The target is an HPt domain-containing protein from Lysobacter antibioticus.

Target sequence: MTVHFPELARLLKNDQHKVRRVVWEFYRSAIKDLHRLEQAAAANEWPTVRALAWRIQVSCLQVGEHEAAEAAAGLSRAAGECFADAFRQWRPRIVQTLDRAEEFVGRGIAERKSPPDSVGVGSVRH

Starting minibinder sequence: MSFIEEIVEIMKDRVEYLLKNKGDEYSETTREVLKNALDFLKNFEPDPDNVSKVLFDLIYLNRITPSDEFEKFIDRFL

All structures and outcomes here come from computed predictions, not from measurements of binding.

## Candidate 1: F56L

In the starting design, our first reference, F56 on binder helix 3 rests against target V22, E25, F26, Q62 and V63. Against that reference, F56L likely wins on binding by a wide margin.

L56 keeps only the Q62 contact, but binder D49 gains a salt bridge to target R28, S52 a hydrogen bond to target E25, and R63 a contact with target L11. Removing the bulky ring may let the whole helix seat better. This becomes the reference.

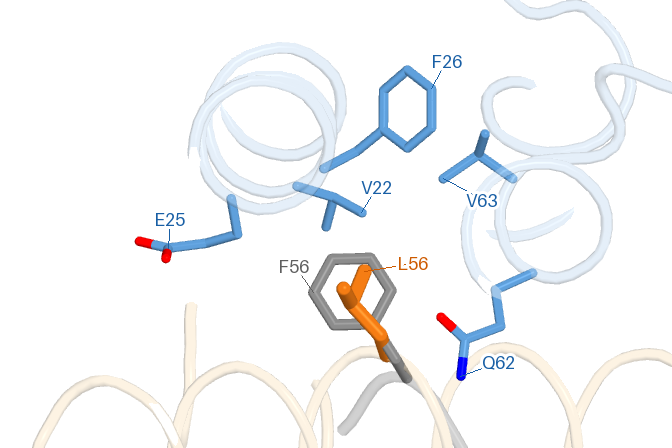
F56L beside target V22, E25, F26, Q62 and V63, with the old side chain gray, the new one orange and target residues blue. Each close-up shows one of several predicted models, with close polar atoms joined by dashes; the text goes by what most predictions agree on, which may be fewer bonds.

## Candidate 2: R63Q

Binder R63, on helix 3, forms a salt bridge with target E7, leans on L11 and hydrogen-bonds to the backbone of L61 and Q62. Carrying R63Q, the binder is predicted to interact far more weakly than the reference.

Q63 retains only L11. Binder N36 and K53 find new contacts, but I59 and N62 leave target L11, and Y60 leaves target L61. A shorter, neutral side chain probably cannot anchor this end of the helix.

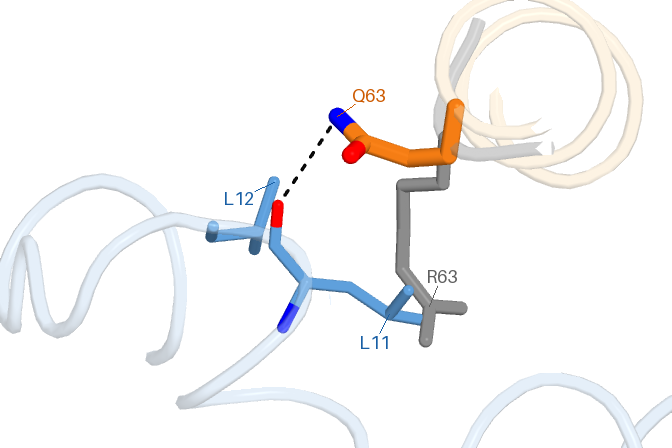
R63Q near target L11 and L12, with the old binder laid onto the new pose.

## Candidate 3: D75P

D75, on binder helix 4, pairs with target K18 in a salt bridge. The predicted binding call for D75P is a large loss.

No reliable bound arrangement emerges. Proline removes the charge and lacks the backbone NH that a helix uses, so either effect could be responsible.

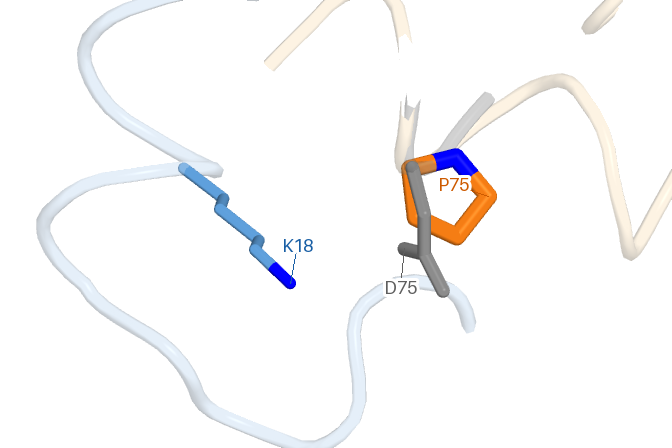
D75P near target K18.

## Candidate 4: L56V

Binder L56 sits against target Q62. The L56V variant probably binds much less strongly.

Its placement on the target is uncertain. Given candidate 1, smaller is not simply better: valine may be too short, and its branching next to the backbone suits a helix less well.

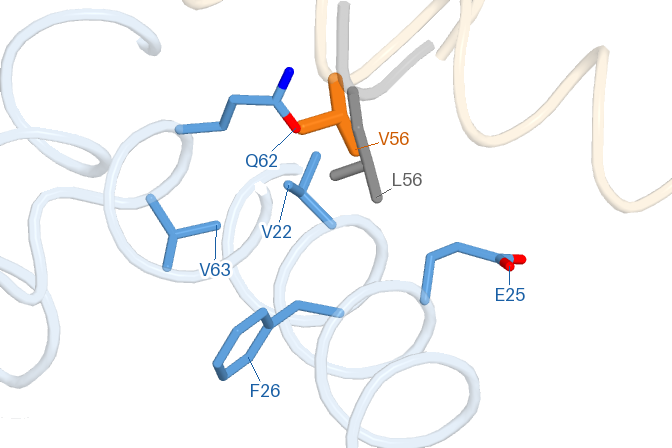
L56V among target V22, E25, F26, Q62 and V63.

## Candidate 5: N36H + K53D

N36, on binder helix 2, touches and hydrogen-bonds to target W54, while K53 on helix 3 lies near the like-charged target R55. Against the reference, N36H + K53D likely loses heavily on binding.

The complex has no dependable geometry. Charge alone would argue for aspartate near R55, so the contacts don't explain this, and neither substitution can be singled out.

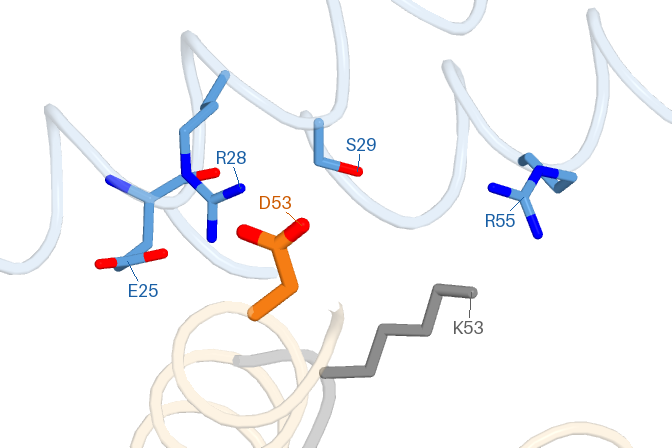
K53D near target E25, R28, S29 and R55, with the variant laid onto the earlier design's pose.

## Candidate 6: S52H

Binder S52, on helix 3, nestles against target E25 and hydrogen-bonds to both E25 and R28. With S52H, the modelled interaction is far weaker than that of the reference.

The variant finds no convincing position on the target. An imidazole ring is probably too large for a spot where a small hydroxyl serves both partners.

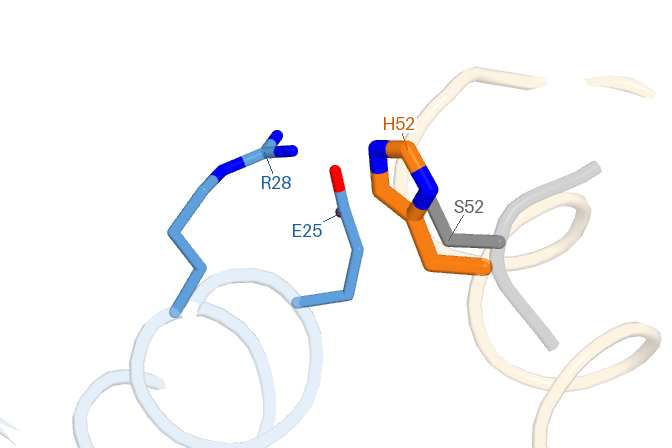
S52H beside target E25 and R28.

## Candidate 7: I59F

I59, on binder helix 3, fits against a hydrophobic patch of target L8, L11 and V22. For I59F, the computed call is a large loss in binding.

No trustworthy docking results. Phenylalanine is hydrophobic too, so the trouble is more likely its size and flat shape.

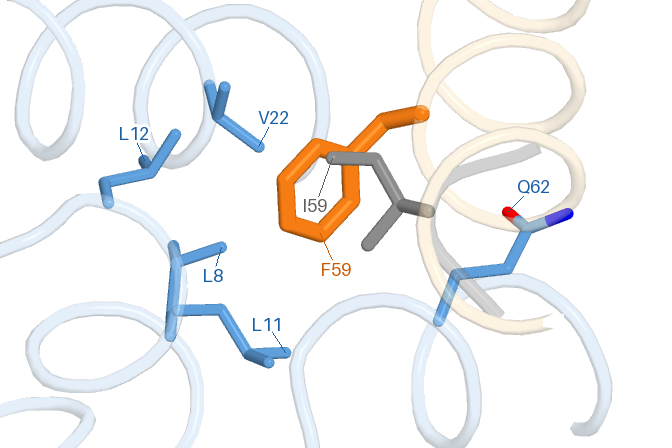
I59F among target L8, L11, L12, V22 and Q62.

## Candidate 8: E32N + R63I

E32, on binder helix 2, lies against target W54, and binder R63 holds target E7, L11 and the L61 and Q62 backbone. The E32N + R63I variant probably binds far less strongly.

The binder shifts. N32 has no lasting contact, and I63 touches only target L11 and L12. Binder D49 and L55 gain contacts, but L56 leaves target Q62 and I59 leaves target L8. Losing the polar anchor at 63 would fit candidate 2, though E32N may contribute.

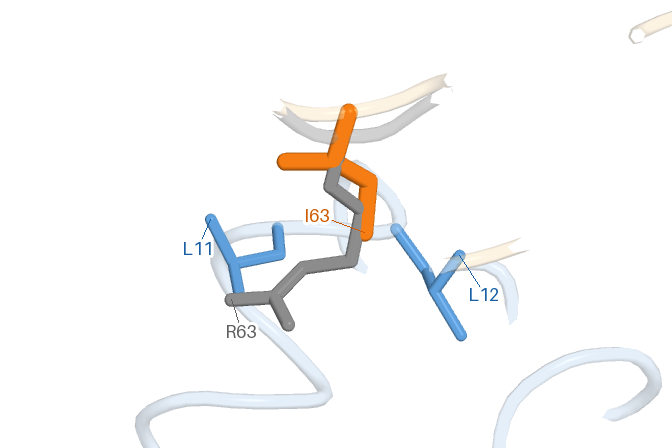
R63I near target L11 and L12, with the old binder laid onto the new pose.

## Candidate 9: S52K

Binder S52 hydrogen-bonds to target E25 and R28. Compared with the reference, S52K likely loses a great deal of binding.

K52 still touches E25, but the hydrogen bonds are gone and its positive charge sits near R28. Binder I59 also loses target L8, and R63 its bond to the target Q62 backbone. As with histidine, bulk is a plausible problem, here compounded by repulsion.

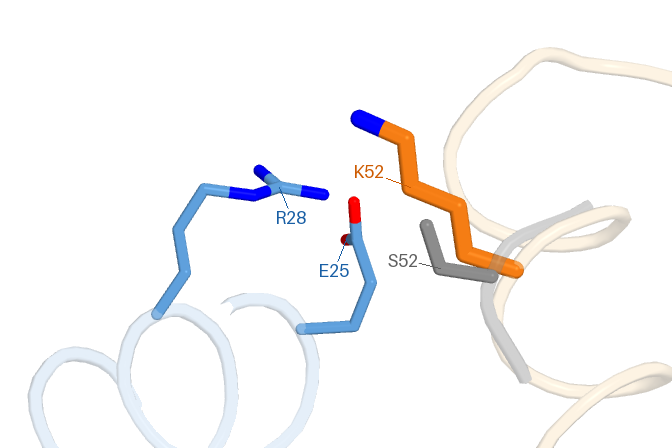
S52K beside target E25 and R28.

## Candidate 10: R63M + L78I

Binder R63 bridges to target E7 and contacts L11, L61 and Q62. The binder's C-terminal L78 lies against target L12, K18, R21 and V22, with a backbone hydrogen bond to R21. Carrying R63M + L78I, the binder forms a much weaker predicted interaction than the reference.

M63 touches target E7 and V63 without polar bonds. I78 keeps only its packing with K18 and R21, and the backbone bonds from binder 77 and 78 to R21 vanish. Both sites lose contacts, so the blame cannot be divided.

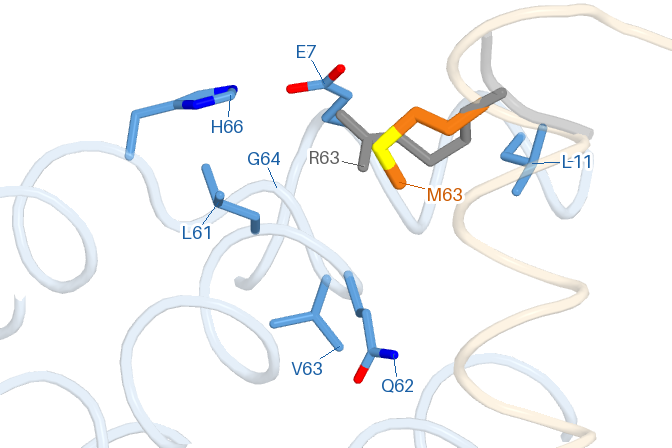
R63M near target E7, L11, L61, Q62, V63, G64 and H66.

## Candidate 11: S52K + I59L

Binder S52 bonds to target E25 and R28, and I59 covers target L8, L11 and V22. The binding call for S52K + I59L is a large predicted loss.

The binding mode is unresolved. S52K alone was already very costly, so we learn only that I59L does not rescue it.

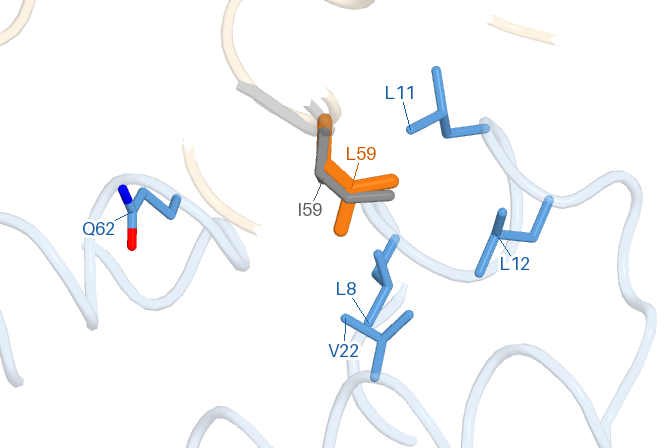
I59L among target L8, L11, L12, V22 and Q62, with the variant laid onto the earlier design's pose.

## Candidate 12: L78F

Binder L78 is tucked against target L12, K18, R21 and V22. The L78F variant probably binds much more weakly.

F78 touches K18 and R21 but loses L12, V22 and the backbone bond, and binder N62 leaves target L11. Isoleucine missed the same hydrophobic partners, suggesting that leucine's shape is what reaches them.

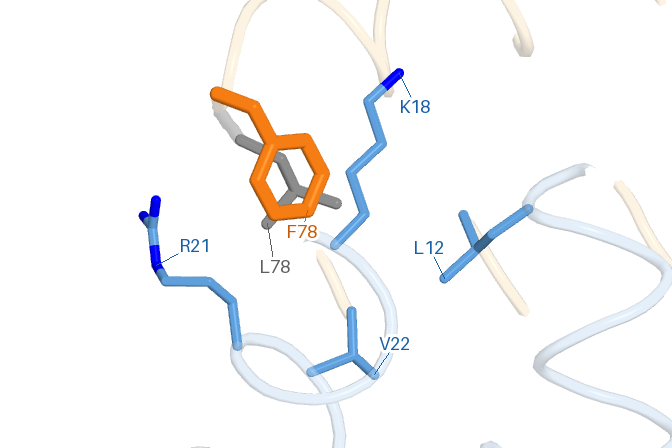
L78F beside target L12, K18, R21 and V22.

## Candidate 13: N36R + D49V

Binder N36 hydrogen-bonds to target W54, while D49 on helix 3 forms salt bridges with target R28 and K32. Against the reference, N36R + D49V likely suffers a large drop in binding.

No credible complex is predicted. Valine cannot pair with those basic residues, and arginine adds positive charge near an already basic surface. Either could matter.

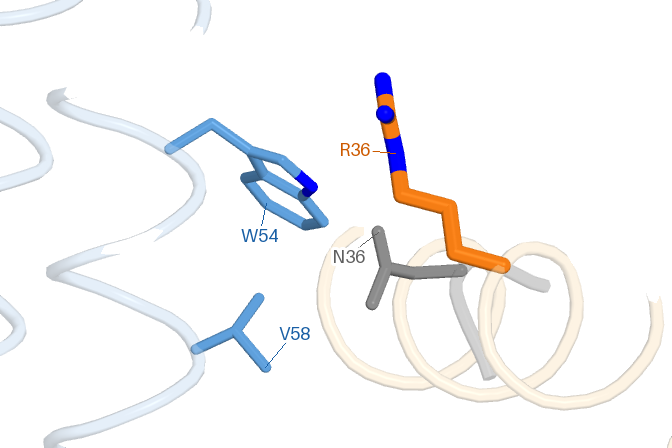
N36R near target W54 and V58.

## Candidate 14: I7V + E32R

I7, on binder helix 1, has no persistent target contact, and binder E32 rests on target W54. With I7V + E32R, the predicted interaction is stronger than that of the reference.

V7 stays out of the interface, and R32 still lies on W54. Arginine can stack favorably on a tryptophan ring, but the contacts show no clear cause and I7V could act indirectly. Both substitutions enter the new reference.

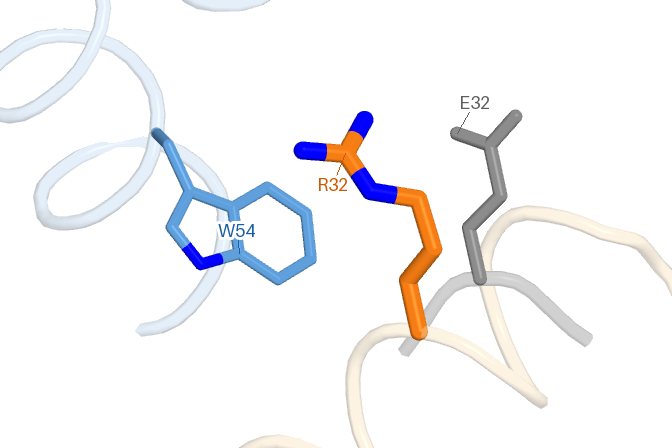
E32R beside target W54.

## Candidate 15: N36H

In this reference, binder N36 simply touches target W54. The computed binding call for N36H is essentially no change.

H36 adds a hydrogen bond to W54 and a contact with target V58, while binder L56 loses target Q62, so the changes may cancel. This tolerance casts suspicion on K53D in candidate 5, although the background differs. N36 stays.

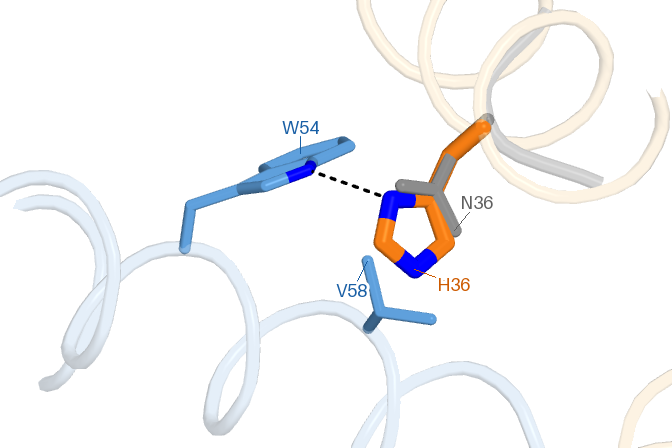
N36H beside target W54 and V58.

## Candidate 16: L55I

L55, on binder helix 3, only grazes target V22. The L55I variant probably binds far less strongly.

I55 grazes V22 just as lightly, yet binder V33, L56 and Y60 lose target W54, Q62 and L61, respectively. The local contact doesn't explain this; the altered branching may disturb the binder's own packing.

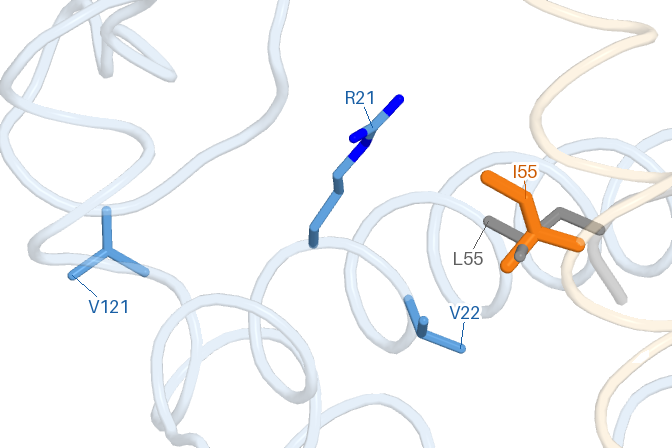
L55I near target R21, V22 and V121.

## Candidate 17: R63K

Binder R63 now pairs with target E7, touches L11 and hydrogen-bonds to the L61 backbone. Against the reference, R63K likely loses on binding.

K63 keeps only L11, while binder L56 leaves target Q62 and N62 leaves target L11. The loss is milder than with glutamine, perhaps because the charge survives, but shorter lysine seems to hold the polar partners less reliably.

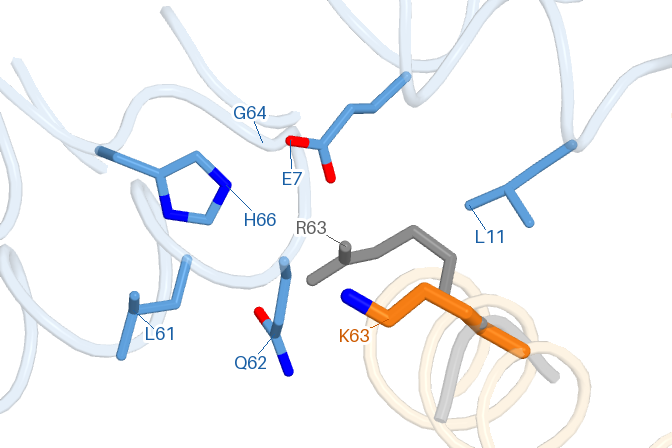
R63K near target E7, L11, L61, Q62, G64 and H66.

## Candidate 18: T29L + R63K

T29, on binder helix 2, just brushes target W54, Q57 and L61, and binder R63 holds target E7, L11 and the L61 backbone. Carrying T29L + R63K, the binder is expected to interact more strongly than the reference.

L29 settles onto W54 and L61, and this time K63 makes both the E7 salt bridge and the L61 backbone bond. Binder V33 and Y60 give up W54 and L61, respectively. Since R63K alone was a loss, the gain probably comes from leucine covering this hydrophobic surface, perhaps also positioning the lysine. The pair is carried forward.

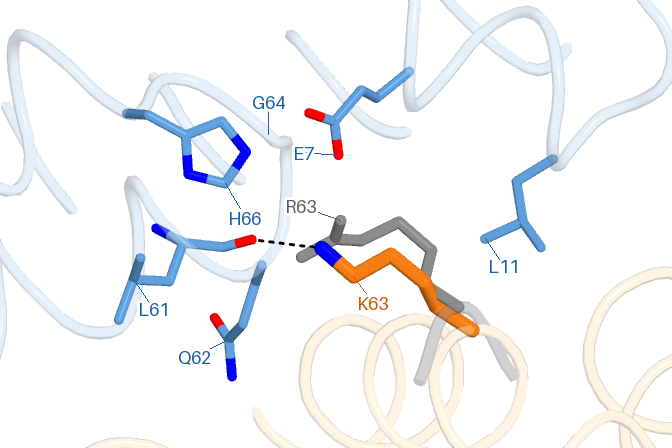
R63K, in the variant with T29L, near target E7, L11, L61, Q62, G64 and H66.

## Candidate 19: F77L

F77, on binder helix 4, hydrogen-bonds to target R21 through its backbone. The predicted call for F77L is about the same binding.

L77 makes only glancing contact with R21, suggesting that neither the ring nor this bond is essential. The reference keeps F77.

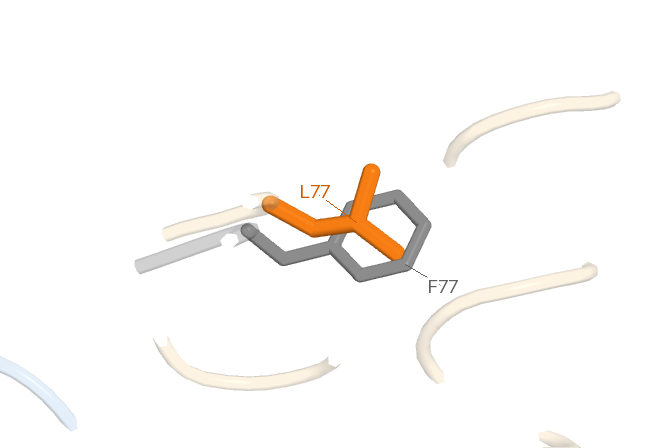
Close-up of F77L, with no target residue near enough to be drawn.

## What the predictions favor

The best design is candidate 18, carrying I7V + T29L + E32R + F56L + R63K. It has a confidently modelled interface and is predicted to bind far better than the start.

Final sequence: MSFIEEVVEIMKDRVEYLLKNKGDEYSELTRRVLKNALDFLKNFEPDPDNVSKVLLDLIYLNKITPSDEFEKFIDRFL

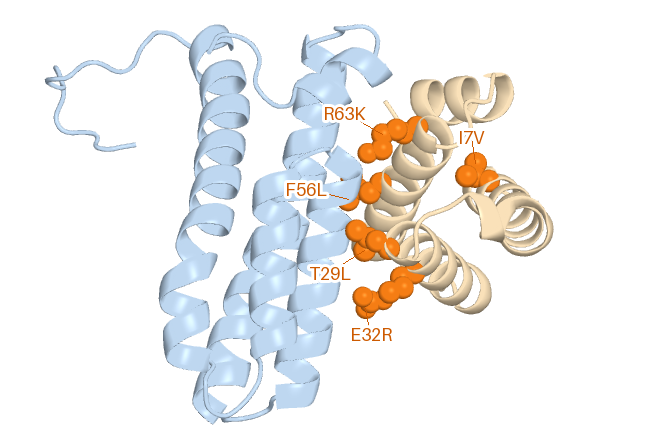
The whole final complex, with the target pale blue, the binder pale orange and side chains that differ from the start as orange spheres.

The predictions favor aliphatic side chains of the right shape on the binder: leucine at 56 against target Q62, isoleucine at 59 on target L8, L11 and V22, and leucine at 78 reaching target L12 and V22. Around target W54, they favor leucine at binder 29 and arginine at 32, though each arrived with another substitution. Binder 36 accepts asparagine or histidine, and 77 accepts phenylalanine or leucine.

The favored polar contacts are a small serine at binder 52 between target E25 and R28, and a long cation at 63 for target E7 and the L61 backbone, with lysine paying off only alongside L29. The design also keeps acidic D49, E71 and D75 opposite target R28 and K32, K13, and K18, respectively, and D57 bonded to target Q62, though none of these contacts was cleanly tested.

The predictions argue against phenylalanine at binder 56, 59 or 78, bulk at 52, a neutral residue at 63, proline at 75, and swapping leucine for a β-branched residue at 55 or 56.